Scientist: The target is PaaI, a hydroxyphenylacetyl-CoA thioesterase from Corynebacterium. The site is mostly loops, with a few strand residues and a helical proline, and the binder is a helical miniprotein of 84 residues.

Target sequence: MQGVAETEEFRRVREMFAKDACSAMMGMKLTGITAETASGEMLIRPDMCNGFGSAQGGMLFTFADSIFAAMANAAGKTAVAAFCSIHYARPAFQGEIVTATAKLQEAYGKNGIVDVTVKNPAGKTVAEFRGTFRQIDSR

Starting binder sequence: MEEEVRKAMEEFRKAHPDLTDEQYEQLKNSVIGQLEQAMEEGEVKSLKEFIEYLEEYIKGLSPEYRELRKDIIPALKEELAKEQ

Here is the predicted structure of the unmutated complex.
């Protein structure tokens, strides 16, 4: 068998992410998704930065939250965030392409816990994000 | 060393009259913030080391910002030359 196509669920998540207005507005790219991981990247534009020359925390939060959401939806069911927290370890500066790597830490019933690490181009941690999600009935 | 970096940014500004004041100020603040973080983490202890740091750092930028940031390096090298 030549080549292995990604699952329909992963393809759907990539397509939903690519067409999401918030992701498009911010220039986020979903760069990888598996059953237990998701990854993305985003250019830190000047209009995302505060007066200290670094990305606003809310921009980094939204980026991490978007990759978290992709991870949460990888099983094919709609999931909503129940709790999200973020720790900002280092600034991200304009012109940097930051990366986010989400890992599914625990899945139990309709719930899950995902950690997302955001890194700068030097591989240094910019932020650590933890989100919990709950799958909801599709209607 | 921050003073020397600020002087280099002033020379850079002269060569880039197409930048608005807001664009320049934001870029300058980012460069200074980057220097401060690198010094705090022990990665840069001199102007020479900051130049070396930037030469590697720009490889991780998008193409547009790489070309813009790259033009700061000659100005920094001129400031380094004044230190003998």
């Amino acid at each position: 068998m030549q080549g292995v196509a990604e699952t329909e669920e992963f393809r759907r998540v990539r397509e939903m992410f690519a067409k999401d207005a918030c992701s498009a507005m911010m220039g986020m790219k979903l760069t990888g998704i598996t059953a237990e991981t998701a990854s993305g990247e985003m250019l830190i534009r000047p209009d995302m930065c505060n007066g200290f020359g670094s990305a606003q925390g809310g921009m980094l939060f939204t980026f991490a939250d978007s990759i978290f959401a992709a991870m949460a939806n990888a099983a094919g069911k709609t999931a909503v965030a129940a709790f999200c927290s973020i720790h900002y370890a280092r600034p991200a500066f304009q012109g940097e392409i930051v990366t986010a790597t989400a890992k599914l830490q625990e899945a139990y019933g309709k719930n899950g816990i995902v950690d997302v690490t955001v890194k700068n181009p030097a591989g240094k941690t910019v932020a650590e994000f933890r989100g919990t999600f709950r799958q909801i009935d599709s209607r | 060393m921050e003073e020397e970096v600020r002087k280099a940014m002033e020379e850079f500004r002269k060569a880039h009259p197409d930048l608005t004041d807001e664009q320049y100020e934001q870029l300058k603040n980012s460069v200074i913030g980057q220097l401060e973080q690198a010094m705090e983490e022990g990665e840069v202890k001199s102007l020479k080391e900051f130049i070396e740091y930037l030469e590697e750092y720009i490889k991780g930028l998008s193409p547009e910002y790489r070309e813009l940031r790259k033009d700061i390096i000659p100005a920094l090298k001129e400031e380094l030359a004044k230190e003998q």

How do they meet?

Colleague: Every structure and outcome here comes from computation, not measurement. The binder's second helix lies across target P46, F52 and F93, with acidic residues near its end reaching target R90 and K124. The stretch from helix 3 to helix 4 meets target L43 and the strand around G95.

Scientist: The first trial is S30W. Binder S30, in helix 2, rests against target F93. What does tryptophan do?

Colleague: Predicted binding is reduced, so the starting design remains the baseline, the best so far on which each edit is made. The variant cannot be placed reliably on the target, perhaps because the indole needs more room than serine leaves.

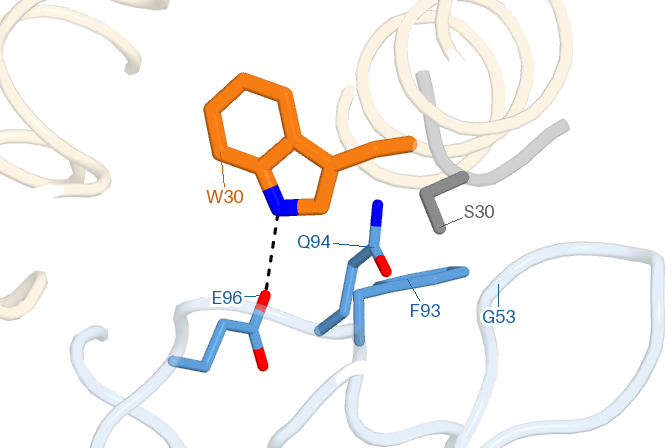
Binder edit S30W near target F93, Q94 and E96, with the old side chain gray, the new one orange and target residues blue. In every panel, a dashed line is a polar contact in that particular model; only those that persist from model to model count as bonds in the text.

Scientist: What about E41I, in helix 2? The binder's glutamate forms salt bridges with target R90 and K124.

Colleague: The edit is computed to be unfavorable and is dropped. No dependable binding arrangement emerges. Isoleucine cannot pair with either positive charge, which probably removes an anchor.

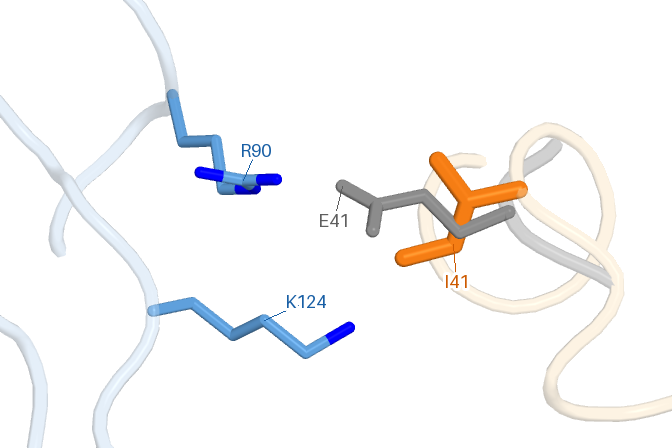
Binder edit E41I, laid onto the earlier design's pose, with target R90 and K124.

Scientist: Binder Y57, in helix 3, lies against target E96 and hydrogen-bonds to it. How does Y57K fare?

Colleague: Predicted affinity decreases, and tyrosine stays. Lysine might seem a natural partner for glutamate, but the binder's placement becomes uncertain, leaving no contacts to explain the result.

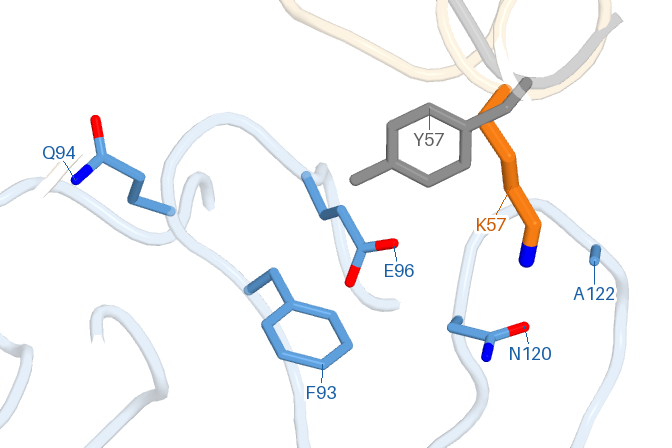
Binder edit Y57K with target F93, E96 and A122.

Scientist: In helix 4, binder Y65 touches target L43, P46 and G95. What if Y65F removes its hydroxyl?

Colleague: Predicted binding is improved, and F65 enters the baseline. The ring keeps the same partners. This patch is largely nonpolar, so it likely suits a ring with no hydroxyl to pull away from water.

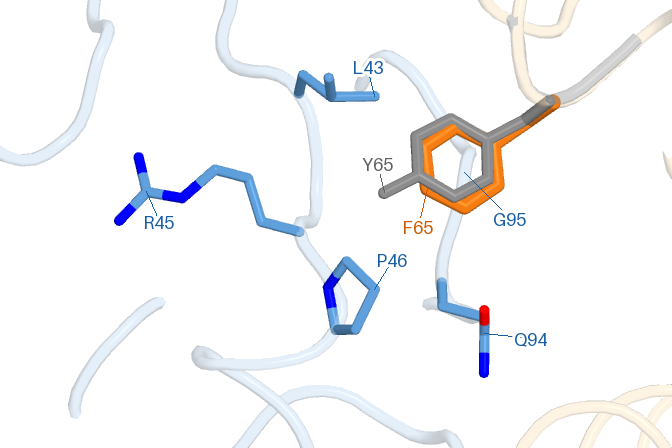
Binder edit Y65F with target L43, P46 and G95.

Scientist: E43N changes a binder loop residue that makes a salt bridge with target K124. What follows?

Colleague: Predicted affinity decreases, so E43 is retained. Asparagine finds no lasting contact, and binder E41 also loses its bridge to K124. The loop glutamate may help hold that lysine where both acids can reach it.

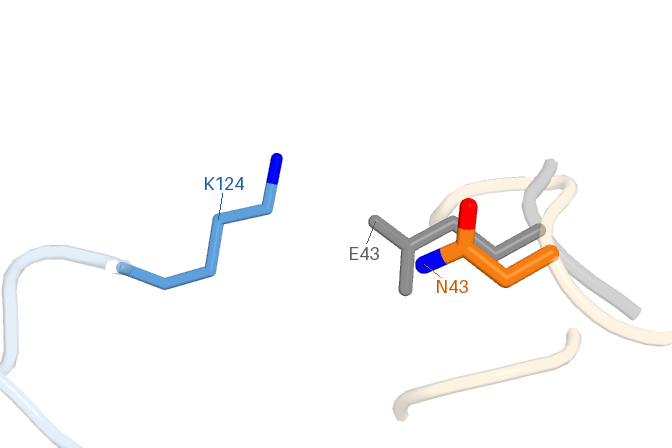
Binder edit E43N with target K124.

Scientist: And F65H, where the binder's phenylalanine covers target L43, P46 and G95?

Colleague: That is computed to be unfavorable, and F65 stays. The modelled complex is too uncertain to read contacts from. Histidine is aromatic too, but it is smaller and more polar, probably a poorer match for this patch.

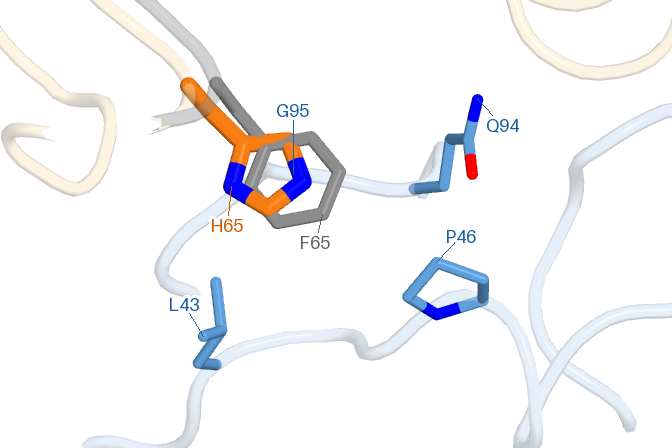
Binder edit F65H with target L43, P46 and G95.

Scientist: Binder G60, in helix 3, only grazes target I97 and P121. What happens with G60W?

Colleague: Predicted binding is reduced, so glycine remains. Tryptophan does lean on target P121, but binder Q26 loses its hydrogen bond to the target N50 backbone and its contact with G53. The added bulk may shift the binder enough to disturb a distant region.

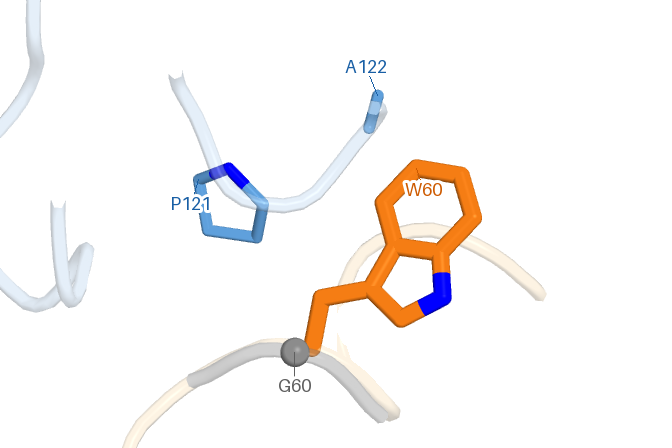
Binder edit G60W with target P121 and A122.

Scientist: E41D shortens the binder acid that pairs with target R90 and K124. Does length matter?

Colleague: Predicted binding is essentially unchanged, and the baseline keeps E41. Aspartate bridges only to R90, while binder Q37 gains contact with target R90 and P91, and binder E43 settles against K124. Set beside isoleucine, this suggests that charge matters more than reach.

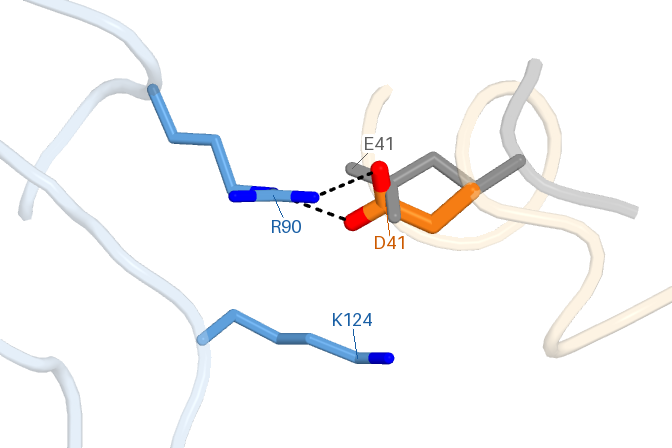
Binder edit E41D with target R90 and K124.

Scientist: Binder S62 sits in a loop, touching target L43 and I97, and its backbone hydrogen-bonds to that of target G95. What does S62F do?

Colleague: Predicted affinity decreases, and the edit is set aside. There is no trustworthy pose for this variant. A phenyl ring may not fit where the two backbones approach so closely.

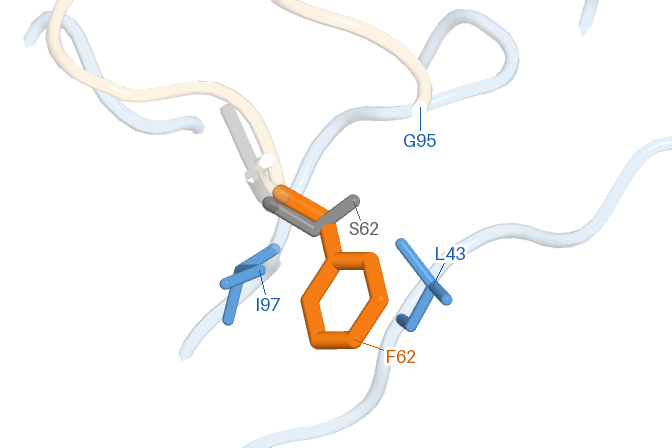
Binder edit S62F with target L43, G95 and I97.

Scientist: In helix 2, binder Q26 hydrogen-bonds to the backbones of target P46 and N50, and lies against P46, G53 and Q94. How about Q26L?

Colleague: Predicted affinity increases, so L26 is carried forward. Leucine gives up the hydrogen bonds but keeps the packing and adds target C49, while binder Q37 gains contact with target P91. A snug nonpolar fit seems worth more here than hydrogen bonds that must compete with water.

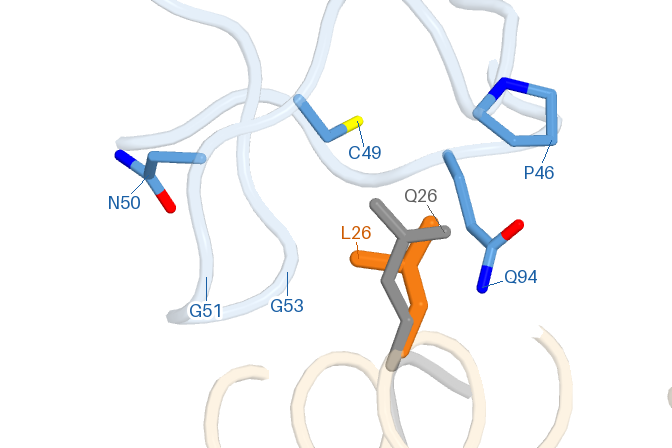
Binder edit Q26L with target P46, C49, N50, G53 and Q94.

Scientist: Y57N replaces the binder tyrosine that contacts and hydrogen-bonds to target E96. What is the result?

Colleague: It is computed to be favorable, and N57 joins the baseline. Asparagine merely brushes target A122. Elsewhere, binder G60 gains a backbone hydrogen bond with target I97 and binder Q37 reaches target F93, though binder L61 loses contact with target G95. A short, neutral residue may let the backbones settle together in a way that tyrosine and lysine do not.

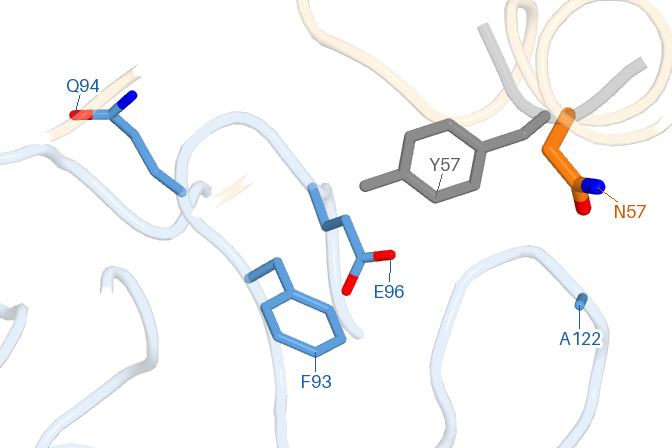
Binder edit Y57N with target F93, E96 and A122.

Scientist: Binder S62 now touches target L43 and keeps its backbone bond to G95. What does S62N bring?

Colleague: Predicted binding is greatly reduced, so serine stays. Asparagine preserves both interactions and adds target I97. Other contacts rearrange: binder R69 gains a hydrogen bond to the target Q94 backbone, for example, while the bond from binder G60 to I97 disappears, as does the contact of binder Q37 with target F93. The larger side chain plausibly changes how the loop sits.

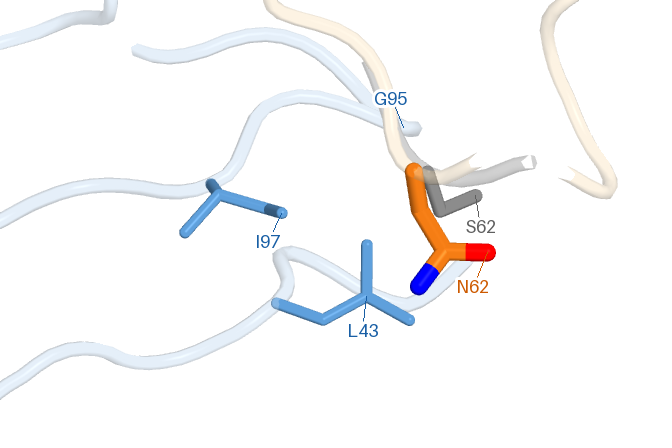
Binder edit S62N with target L43, G95 and I97.

Scientist: In this baseline, binder F65 lies over target P46, Q94 and G95. What about F65Q?

Colleague: Predicted affinity decreases sharply, and phenylalanine is kept. Glutamine retains only G95, while binder S30 and Q37 lose their packing against target G53 and F93, respectively. As with tyrosine and histidine, a more polar side chain appears to suit this surface less well.

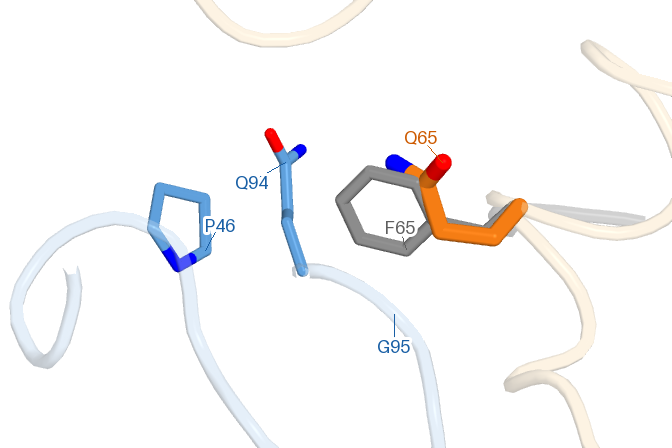
Binder edit F65Q with target P46, Q94 and G95.

Scientist: S62G removes the binder side chain that touches target L43, at the position whose backbone bonds to G95. How does it compare?

Colleague: Predicted binding is improved, making G62 part of the baseline. The backbone bond persists, binder L61 regains target G95, and binder F65 regains target L43. Glycine's small size and flexibility probably let the loop nestle against the strand, consistent with the setbacks from phenylalanine and asparagine.

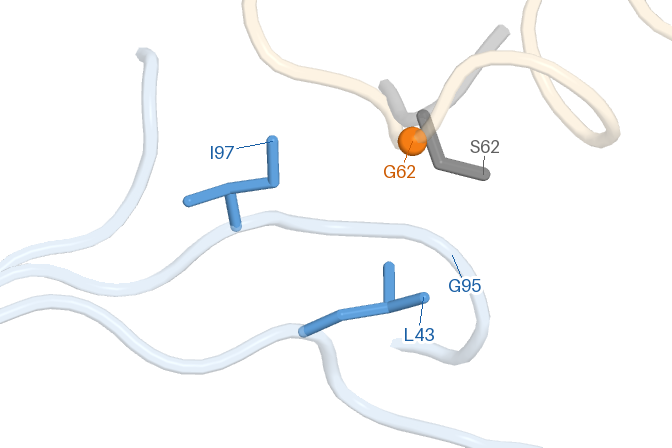
Binder edit S62G with target L43, G95 and I97.

Scientist: Binder L26 sits among target P46, C49, G53 and Q94. What comes of L26F?

Colleague: The edit is computed to be strongly unfavorable, and leucine remains. The ring only skims P46, G53 and Q94. Binder N57 gains contact with target A122, but binder L61 and F65 lose the contacts they just recovered. The space seems unable to take a broad, rigid ring.

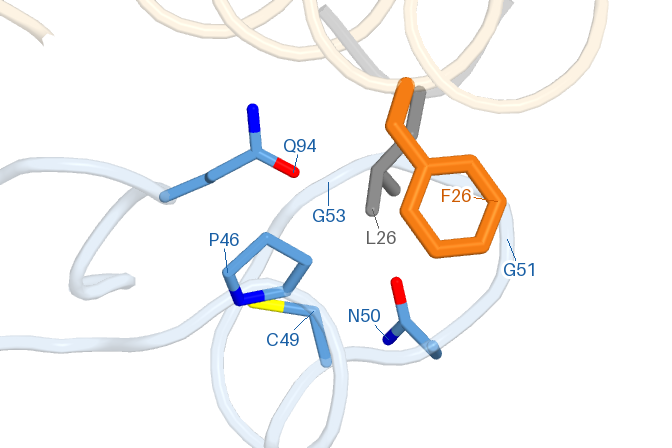
Binder edit L26F with target P46, C49, G53 and Q94.

Scientist: And L26K, replacing the same leucine against target P46, C49, G53 and Q94?

Colleague: Predicted binding is reduced, so the baseline stands. Lysine hydrogen-bonds to the P46 backbone and touches G53 and Q94, but no longer packs against P46 or C49. As with glutamine, a hydrogen bond apparently cannot make up for leucine's nonpolar fit.

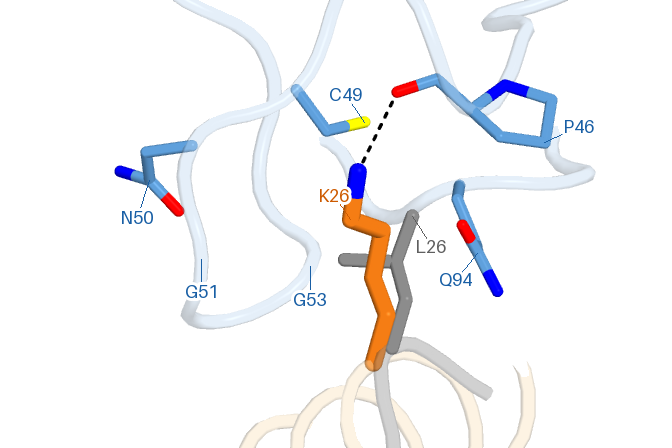
Binder edit L26K with target P46, C49, G53 and Q94.

Scientist: Binder G60 now shares a backbone hydrogen bond with target I97. What does G60Y do?

Colleague: Predicted affinity decreases by a wide margin, and glycine is retained. Tyrosine keeps that bond and adds contact with target P121, so the contacts do not explain the drop. Since tryptophan is also disfavored, the position may need glycine's compactness or backbone freedom.

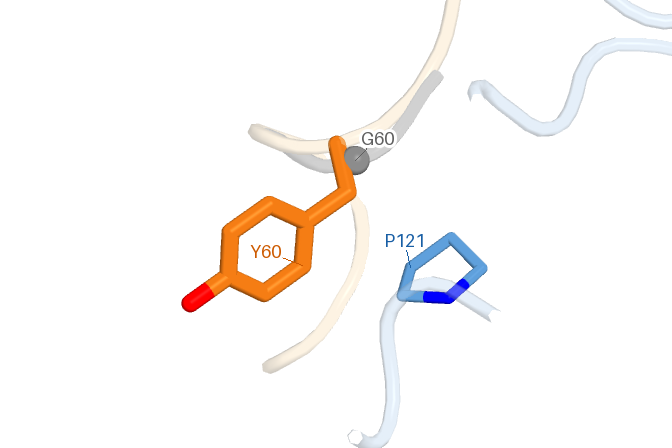
Binder edit G60Y with target P121.

Scientist: Binder L61, in the loop, rests on target G95 and E96. How does L61Q turn out?

Colleague: It is computed to be unfavorable and is not adopted. Glutamine keeps E96 but loses G95. Leucine's branched, nonpolar side chain probably covers this piece of strand better.

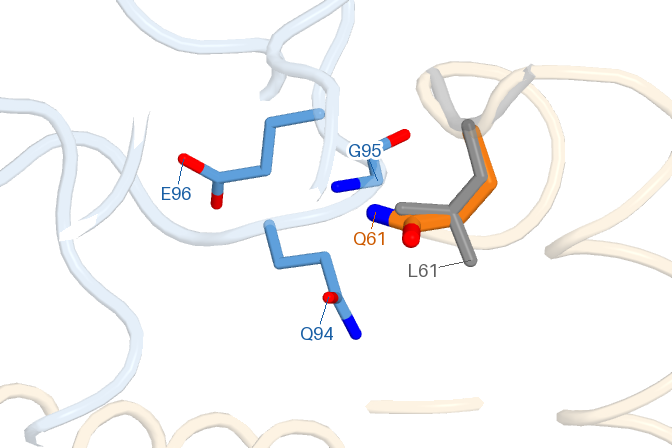
Binder edit L61Q with target Q94, G95 and E96.

Scientist: Which design ranks highest overall?

Colleague: The one carrying Q26L, Y57N, S62G and Y65F. Its predicted binding is greatly improved over the start, and its interface is modelled with confidence.

Final binder sequence: MEEEVRKAMEEFRKAHPDLTDEQYELLKNSVIGQLEQAMEEGEVKSLKEFIEYLEENIKGLGPEFRELRKDIIPALKEELAKEQ

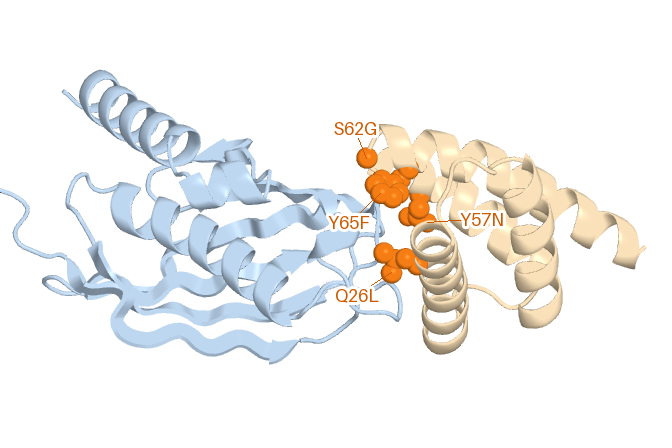
The whole final complex, with the target pale blue, the binder pale orange and side chains that differ from the start as orange spheres.

Scientist: So what does this target want from a binder?

Colleague: The predictions favor well-fitted nonpolar side chains around target P46: leucine at binder position 26 and phenylalanine at 65. More polar residues are disfavored at both, as is a phenyl ring at 26.

They also favor close backbone contact with the target strand. Binder glycines at 60 and 62 hydrogen-bond to target I97 and G95, with leucine at 61 covering G95 and E96. Avoid bulk at either glycine, even when it adds contacts. At binder position 57, the short, neutral asparagine is preferred to tyrosine or lysine.

Target R90 and K124 appear to call for acids, with glutamate or aspartate at binder position 41 and glutamate at 43. Keep position 30 small, as with the serine that bonds to the target G53 backbone. Binder N29 meets target G51 and F52, and binder Q34 and Q37 cover target F93, but no trial tests alternatives at those positions.